Our target is the bacterial large ribosomal subunit protein uL10: MNKEEKNIIIEELASNLQQYQYVYVTDSSKLTANSNNDLRKLLHKNGVKMQVIKNKFVHQALSRTDIEWGELKDTLVGTTALLFASNPKAPAIAIKEFRKKSDRPLLKGAYIDSGIFIGDDQLGTLVDLKTKEELVGEIIGLLRSPAINVISGLKSAGTTIAGLVKTLAEREN

Our starting design is a 70-residue minibinder: DRERLIEEYEDAIRRARELAEELERVLRRLLDPDGSKSIADYEEAYRLARRINEYARDAERIMEELDRLD

In silico complex, binder last:
Amino acid sequence: MNKEEKNIIIEELASNLQQYQYVYVTDSSKLTANSNNDLRKLLHKNGVKMQVIKNKFVHQALSRTDIEWGELKDTLVGTTALLFASNPKAPAIAIKEFRKKSDRPLLKGAYIDSGIFIGDDQLGTLVDLKTKEELVGEIIGLLRSPAINVISGLKSAGTTIAGLVKTLAEREN
Amino acid sequence: DRERLIEEYEDAIRRARELAEELERVLRRLLDPDGSKSIADYEEAYRLARRINEYARDAERIMEELDRLD
Repeated sequence: MNKEEKNIIIEELASNLQQYQYVYVTDSSKLTANSNNDLRKLLHKNGVKMQVIKNKFVHQALSRTDIEWGELKDTLVGTTALLFASNPKAPAIAIKEFRKKSDRPLLKGAYIDSGIFIGDDQLGTLVDLKTKEELVGEIIGLLRSPAINVISGLKSAGTTIAGLVKTLAEREN
Repeated sequence: DRERLIEEYEDAIRRARELAEELERVLRRLLDPDGSKSIADYEEAYRLARRINEYARDAERIMEELDRLD
């Protein structure tokens, strides 16, 4: 592969890193060709794009972006497959389902909404991850509780918080 | 006794007020167009709202107990 071909791959990878809101870093080593095909089909069914890529190219692609992986860069050792998604937990759900019958892929980490998750032990946390919209809805529900009248009795503080939450809810819709 | 319940009520209100001030700061950060808006900031706001709700329920329960003593 010549320098121009490498640069095209790195540029396309940088574009994908900016286009997709959520990226998982996985180790897909030790899968047979048939198992790897099954994994790709499962990921595609869940709206997840899988790309096996050299760690060096990932480092170079990141350097062309403003994206800060921090400690997630340290997971770029050994075999790496990137999972790109527009749903924050779809890759975790697919991995968990595939792991019912296989000990691969291993989750190395994830980049979600500027949050960094490291390690395979985060798989359960990521499966249950709430969206920003869900969290705002939970906050609204808690603040509408009749018991919250204690806060409303403080007047200015309660009114201010209610207004801020309403503004936030309108923005996230 | 009544005096103890009043102290517990006032403590629950004080803690809820402190948490409400913190929640306001977090919400203003989330609404700041230049601020970081990570999922962790949304989770922090959620945890604060839960704790406020818990203290509010405690205060409501204590007030009901005080009314029964009268």

The binder's two helices lie against a largely hydrophobic, helical stretch of the target. The first meets the target's Ile161, Leu164 and Leu168, while the second runs along Leu135, Ile139 and Leu142. Throughout, residues numbered up to 70 are the binder's, and those above 100 are the target's. Every structure and binding outcome here is computed, not measured.

## Round 1

We begin with A40K+E60Q versus the starting design, and the predicted advantage goes to the variant. Ala40 had no lasting contact, whereas Lys40 reaches a target strand, lying against Phe117 and hydrogen bonding to the backbone of Ile116. Gln60 touches Ala147 just as the glutamate did. The lysine looks the likelier contributor, though it is not tested alone. This pair becomes the current lead.

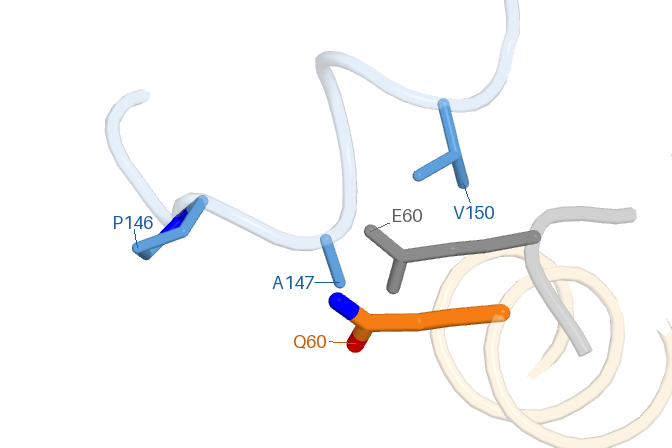
E60Q beside Pro146, Ala147 and Val150, with the old side chain gray, the new one orange and target residues blue. The close-ups each come from a single predicted structure, whose polar contacts are dashed; a bond that most other predictions lack is treated as absent in the text.

## Round 2

With D32A+Y42V+Q60E, binding is expected to decrease relative to the current lead. Tyr42 spanned Lys132, Leu135, Val136 and Leu168 and hydrogen bonded to Glu172. The short valine reaches only Lys132 and Leu135. Since positions 32 and 60 had little contact to lose, the missing ring is the natural suspect.

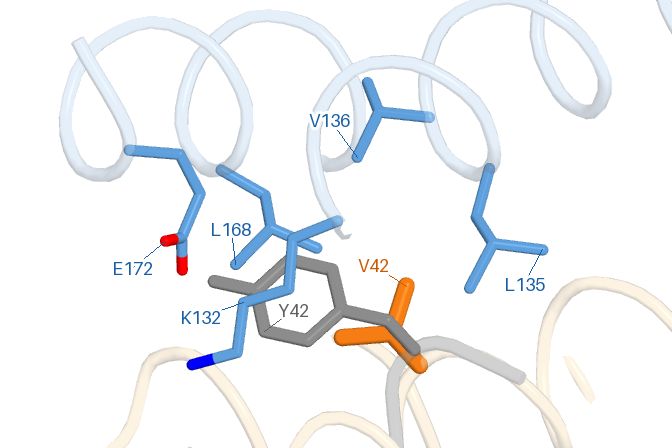
Y42V with the target's Lys132, Leu135, Val136, Leu168 and Glu172.

## Round 3

Should the binder carry R28F+I39N+A59W, its predicted affinity falls sharply. No reliable bound arrangement emerges, so we can read only the old contacts. Arg28 rested on Leu164, and Ala59 had no regular partner. Ile39 sat among Phe117, Lys132 and Leu135, sharing a backbone hydrogen bond with Asp113. Polar asparagine may suit that greasy niche poorly, but the two new aromatics could also matter.

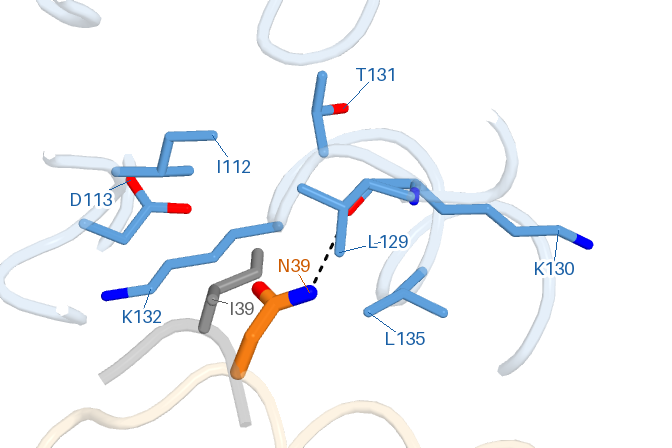
I39N amid target residues including Ile112, Asp113, Leu129, Lys132 and Leu135.

## Round 4

Put simply, L23M+Y46N+A49G is predicted to make the binder stick less tightly. Met23 keeps Ile161 and trades Leu143 for Ile139. Asn46 hydrogen bonds to Glu138 and the Leu135 backbone, but loses the tyrosine's contact with Leu142. Gly49 only grazes Leu142, where alanine met both it and Ile139. Thinner cover over this hydrophobic patch, and glycine's tendency to loosen a helix, are both plausible costs.

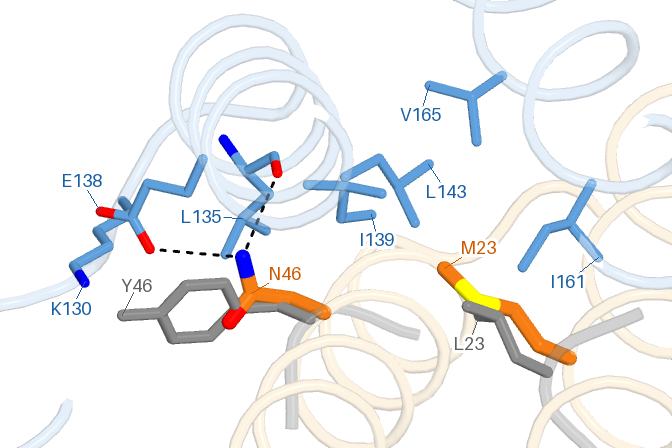
Y46N and L23M with target residues including Leu135, Glu138, Ile139, Leu143 and Ile161.

## Round 5

Next we assess I39A, and in the model it badly underperforms the current lead. Again the binder cannot be placed with confidence, and this time a single mutation is responsible. Alanine can still make backbone hydrogen bonds, so we infer that the isoleucine's hydrophobic bulk against Phe117 and Leu135 is what counts. That also fits round 3.

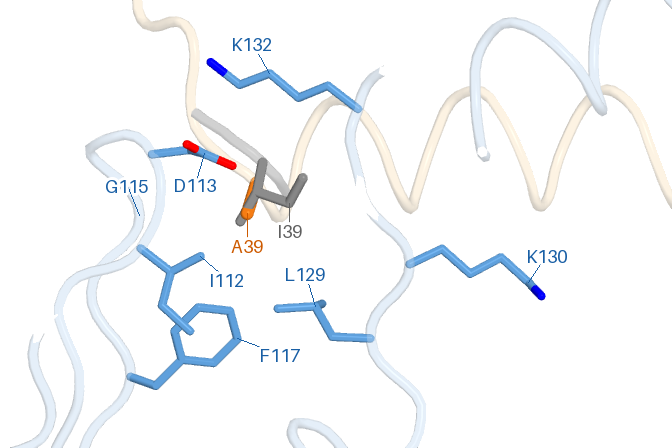
I39A near the target's Ile112, Asp113, Phe117, Leu129 and Lys132.

## Round 6

Think of L30I+K37A+I62A as a predicted upgrade to binding. Ile30 preserves the leucine's contact with Leu168 and its backbone hydrogen bond to Arg171, while position 62 stays off the interface. Lys37 held a positive charge close to Arg171, and alanine removes it, merely brushing Ser114. Elsewhere, Ala49 gains Leu143. Relief of charge repulsion is a reasonable explanation, though no variant isolates it. All three mutations join the current lead.

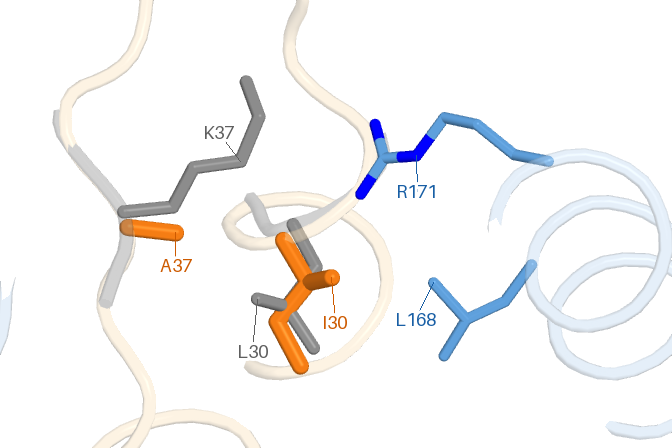
L30I and K37A with the target's Leu168 and Arg171.

## Round 7

E18D versus the current lead is a predicted tie. Neither side chain keeps up any contact with the target, and the charge is unchanged. We keep Glu18.

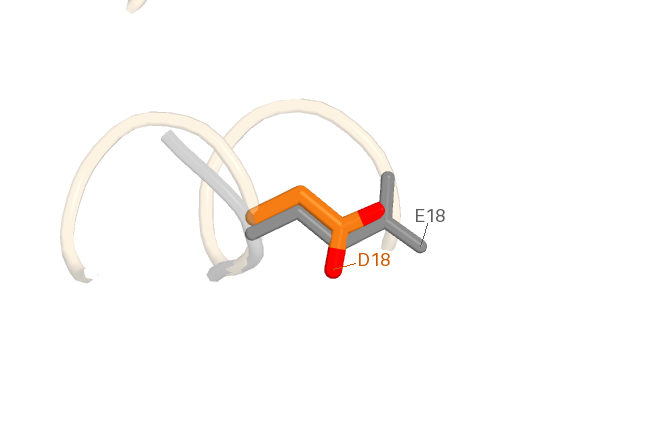
E18D, with no target residue near enough to draw.

## Round 8

Once we introduce R28E+K40T, binding is expected to drop below that of the current lead. Glu28 still rests on Leu164, but Thr40 loses the hydrogen bond to Ile116 and scarcely reaches Phe117. Tyr42 also loses its bond to Glu172. This fits the idea that lysine's reach matters, although the charge reversal at 28 may contribute.

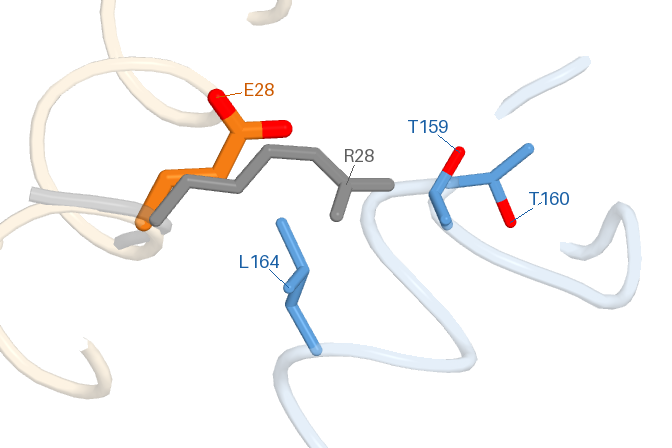
R28E beside the target's Thr159, Thr160 and Leu164.

## Round 9

Give the binder N53I, and its predicted affinity holds steady. Asn53 hydrogen bonded to Ser145 and the backbone of Leu142. Isoleucine gives up both bonds but lies against Leu142 and Ile148, so hydrophobic contact may be compensating for polar contact. The current lead stands.

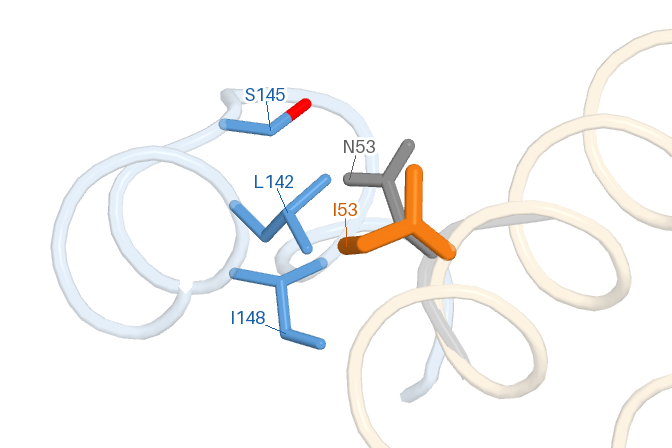
N53I with the target's Leu142, Ser145 and Ile148.

## Round 10

In plain terms, R50N should stick just as before, according to the model. Arg50 leaned on Leu142, and the shorter asparagine only skims it. That contact appears to add little.

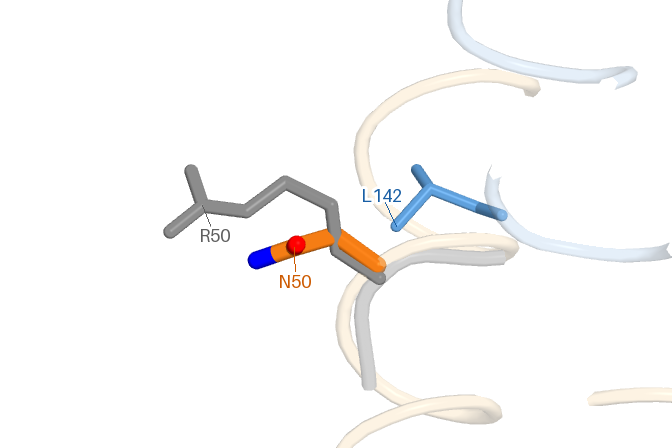
R50N next to the target's Leu142.

## Round 11

When we assess R50A, its computed binding matches the current lead. Alanine, too, hardly reaches Leu142. Together these two rounds suggest that neither length nor charge is needed here, but with no gain, Arg50 stays.

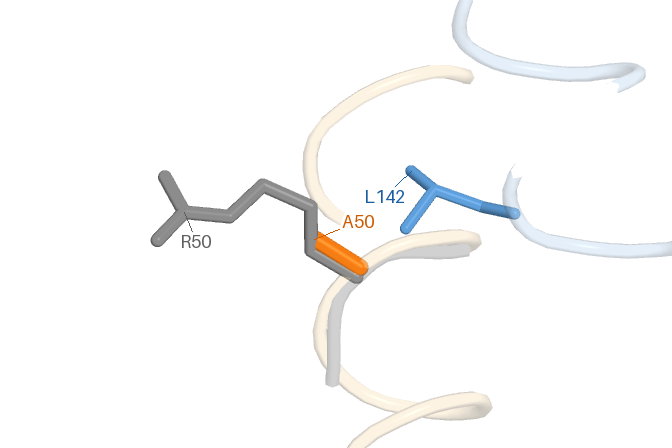
R50A next to the target's Leu142.

## Round 12

We can regard I52V+M63R as neutral for predicted binding. Ile52 only brushed Ile148 and Leu154, and valine is similarly marginal beside Ile148 and Ile151. Arg63 loses the methionine's faint touch on Val150. Both positions seem peripheral, and neither mutation is kept.

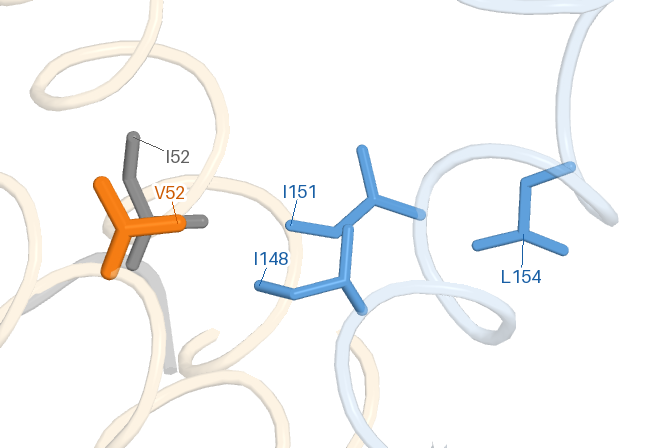
I52V with the target's Ile148, Ile151 and Leu154.

## Round 13

Set L23K+R57M against the current lead, and the predicted advantage stays with the lead. Leu23 nestled against Leu143 and Ile161, whereas Lys23 finds no lasting partner, and Tyr42 again loses its bond to Glu172. Position 57 grazes Ala147 either way. The likely problem is a charge where the target offers hydrocarbon.

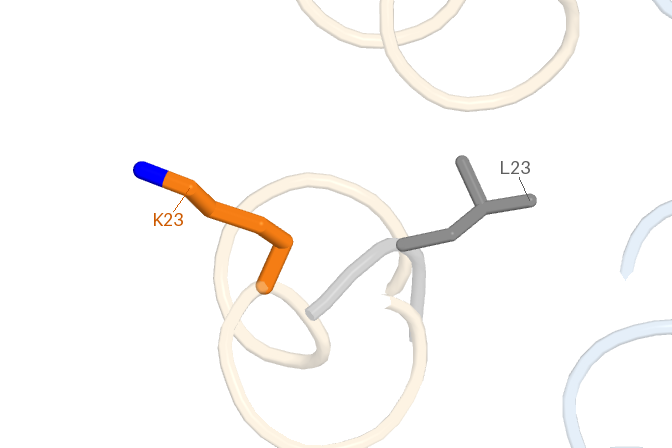
L23K, with the old binder laid onto the new pose and no target residue near enough to draw.

## Round 14

With L27P+K40Y+I52A, binding is expected to fall far below that of the current lead. The model offers no trustworthy complex. Leu27 had met Ile161, Leu164 and Val165, and proline would both shrink that contact and tend to kink the first helix. But Lys40, with its bond to Ile116, is replaced too, as is the marginal Ile52, so we cannot assign the loss.

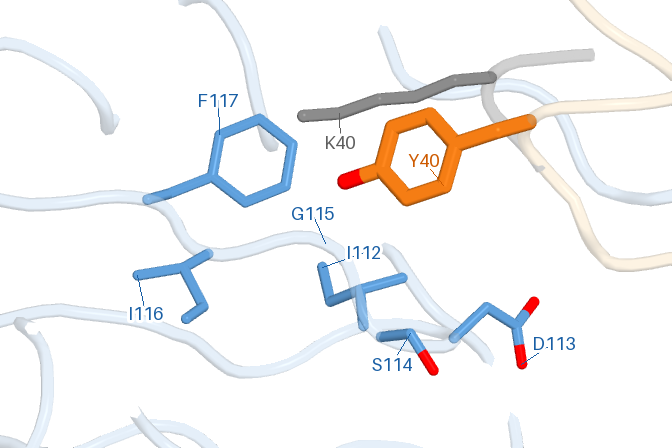
K40Y beside the target's stretch from Ile112 to Phe117.

## Round 15

Should the binder carry E43M, its predicted affinity rises. Glu43 held a charged side chain against Leu135. Methionine instead settles against Phe117 and Leu129, and nearby Ile39 gains Ile112. A flexible, nonpolar side chain seems to complete this hydrophobic cluster, even as Ile30 and Tyr42 lose touch with Leu168. The mutation acts alone, so it earns the credit and enters the current lead.

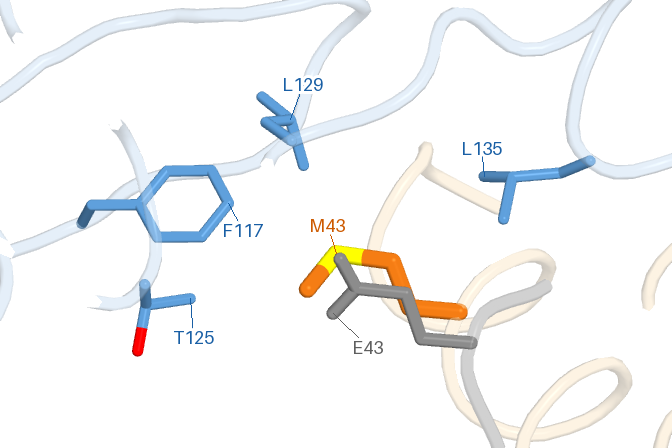
E43M with the target's Phe117, Thr125, Leu129 and Leu135.

## Round 16

Simply put, E22R+D34Y+Y46H is predicted to leave the binder's grip about the same. Positions 22 and 34 stay clear of the target. His46 gives up Lys130 and Leu142, but retains Leu135, Glu138 and Ile139 and adds a hydrogen bond to Glu138. A smaller ring with a polar partner may be a fair exchange. The current lead is unchanged.

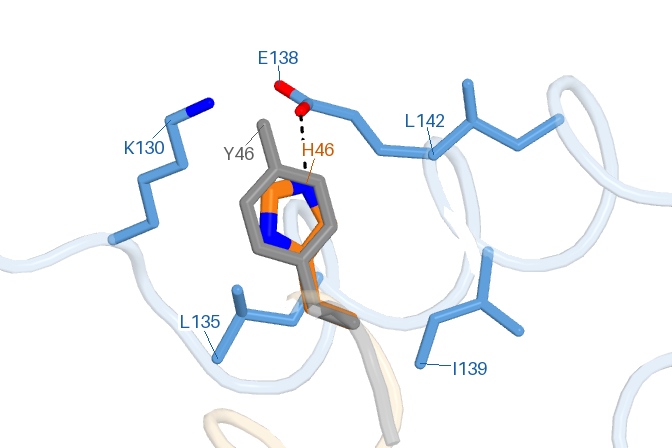
Y46H with the target's Lys130, Leu135, Glu138, Ile139 and Leu142.

## What this target wants

The best design carries L30I+K37A+A40K+E43M+E60Q+I62A, has a confidently modelled interface, and is predicted to bind far better than the start.

Its sequence is: DRERLIEEYEDAIRRARELAEELERVLRRILDPDGSASIKDYMEAYRLARRINEYARDAQRAMEELDRLD

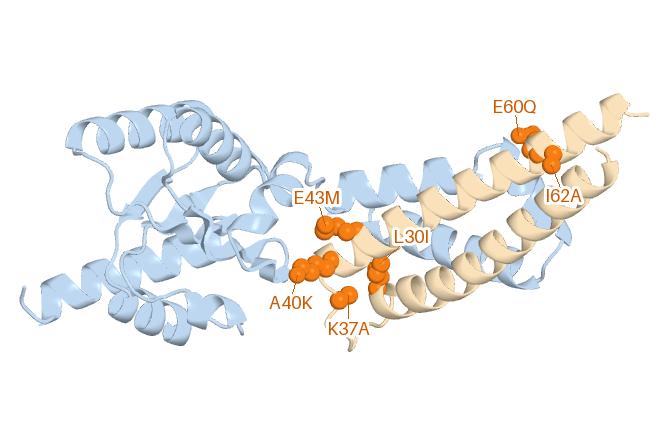
The final complex, with the target pale blue, the binder pale orange and side chains that differ from the start as orange spheres.

The predictions favor, above all, a hydrophobic cluster at the start of the binder's second helix, with isoleucine at 39 and methionine at 43 against the target's Phe117 and Leu129. These have the clearest evidence, from single mutations.

Combined mutations suggest a long lysine at 40 to reach the Ile116 backbone, and tyrosine at 42 to span Leu135 and Val136 while bonding to Glu172. They also point to a ring at 46, tyrosine or histidine, and alanine at 49 over Ile139, with leucines at 23 and 27 facing the target's hydrophobic helices. Position 53 accepts asparagine or isoleucine, and 50 tolerates much shorter side chains.

The modelling argues against shrinking Ile39 and, more tentatively, against a charge at 23, a positive residue at 37 beside Arg171, and proline or glycine within the contacting helices.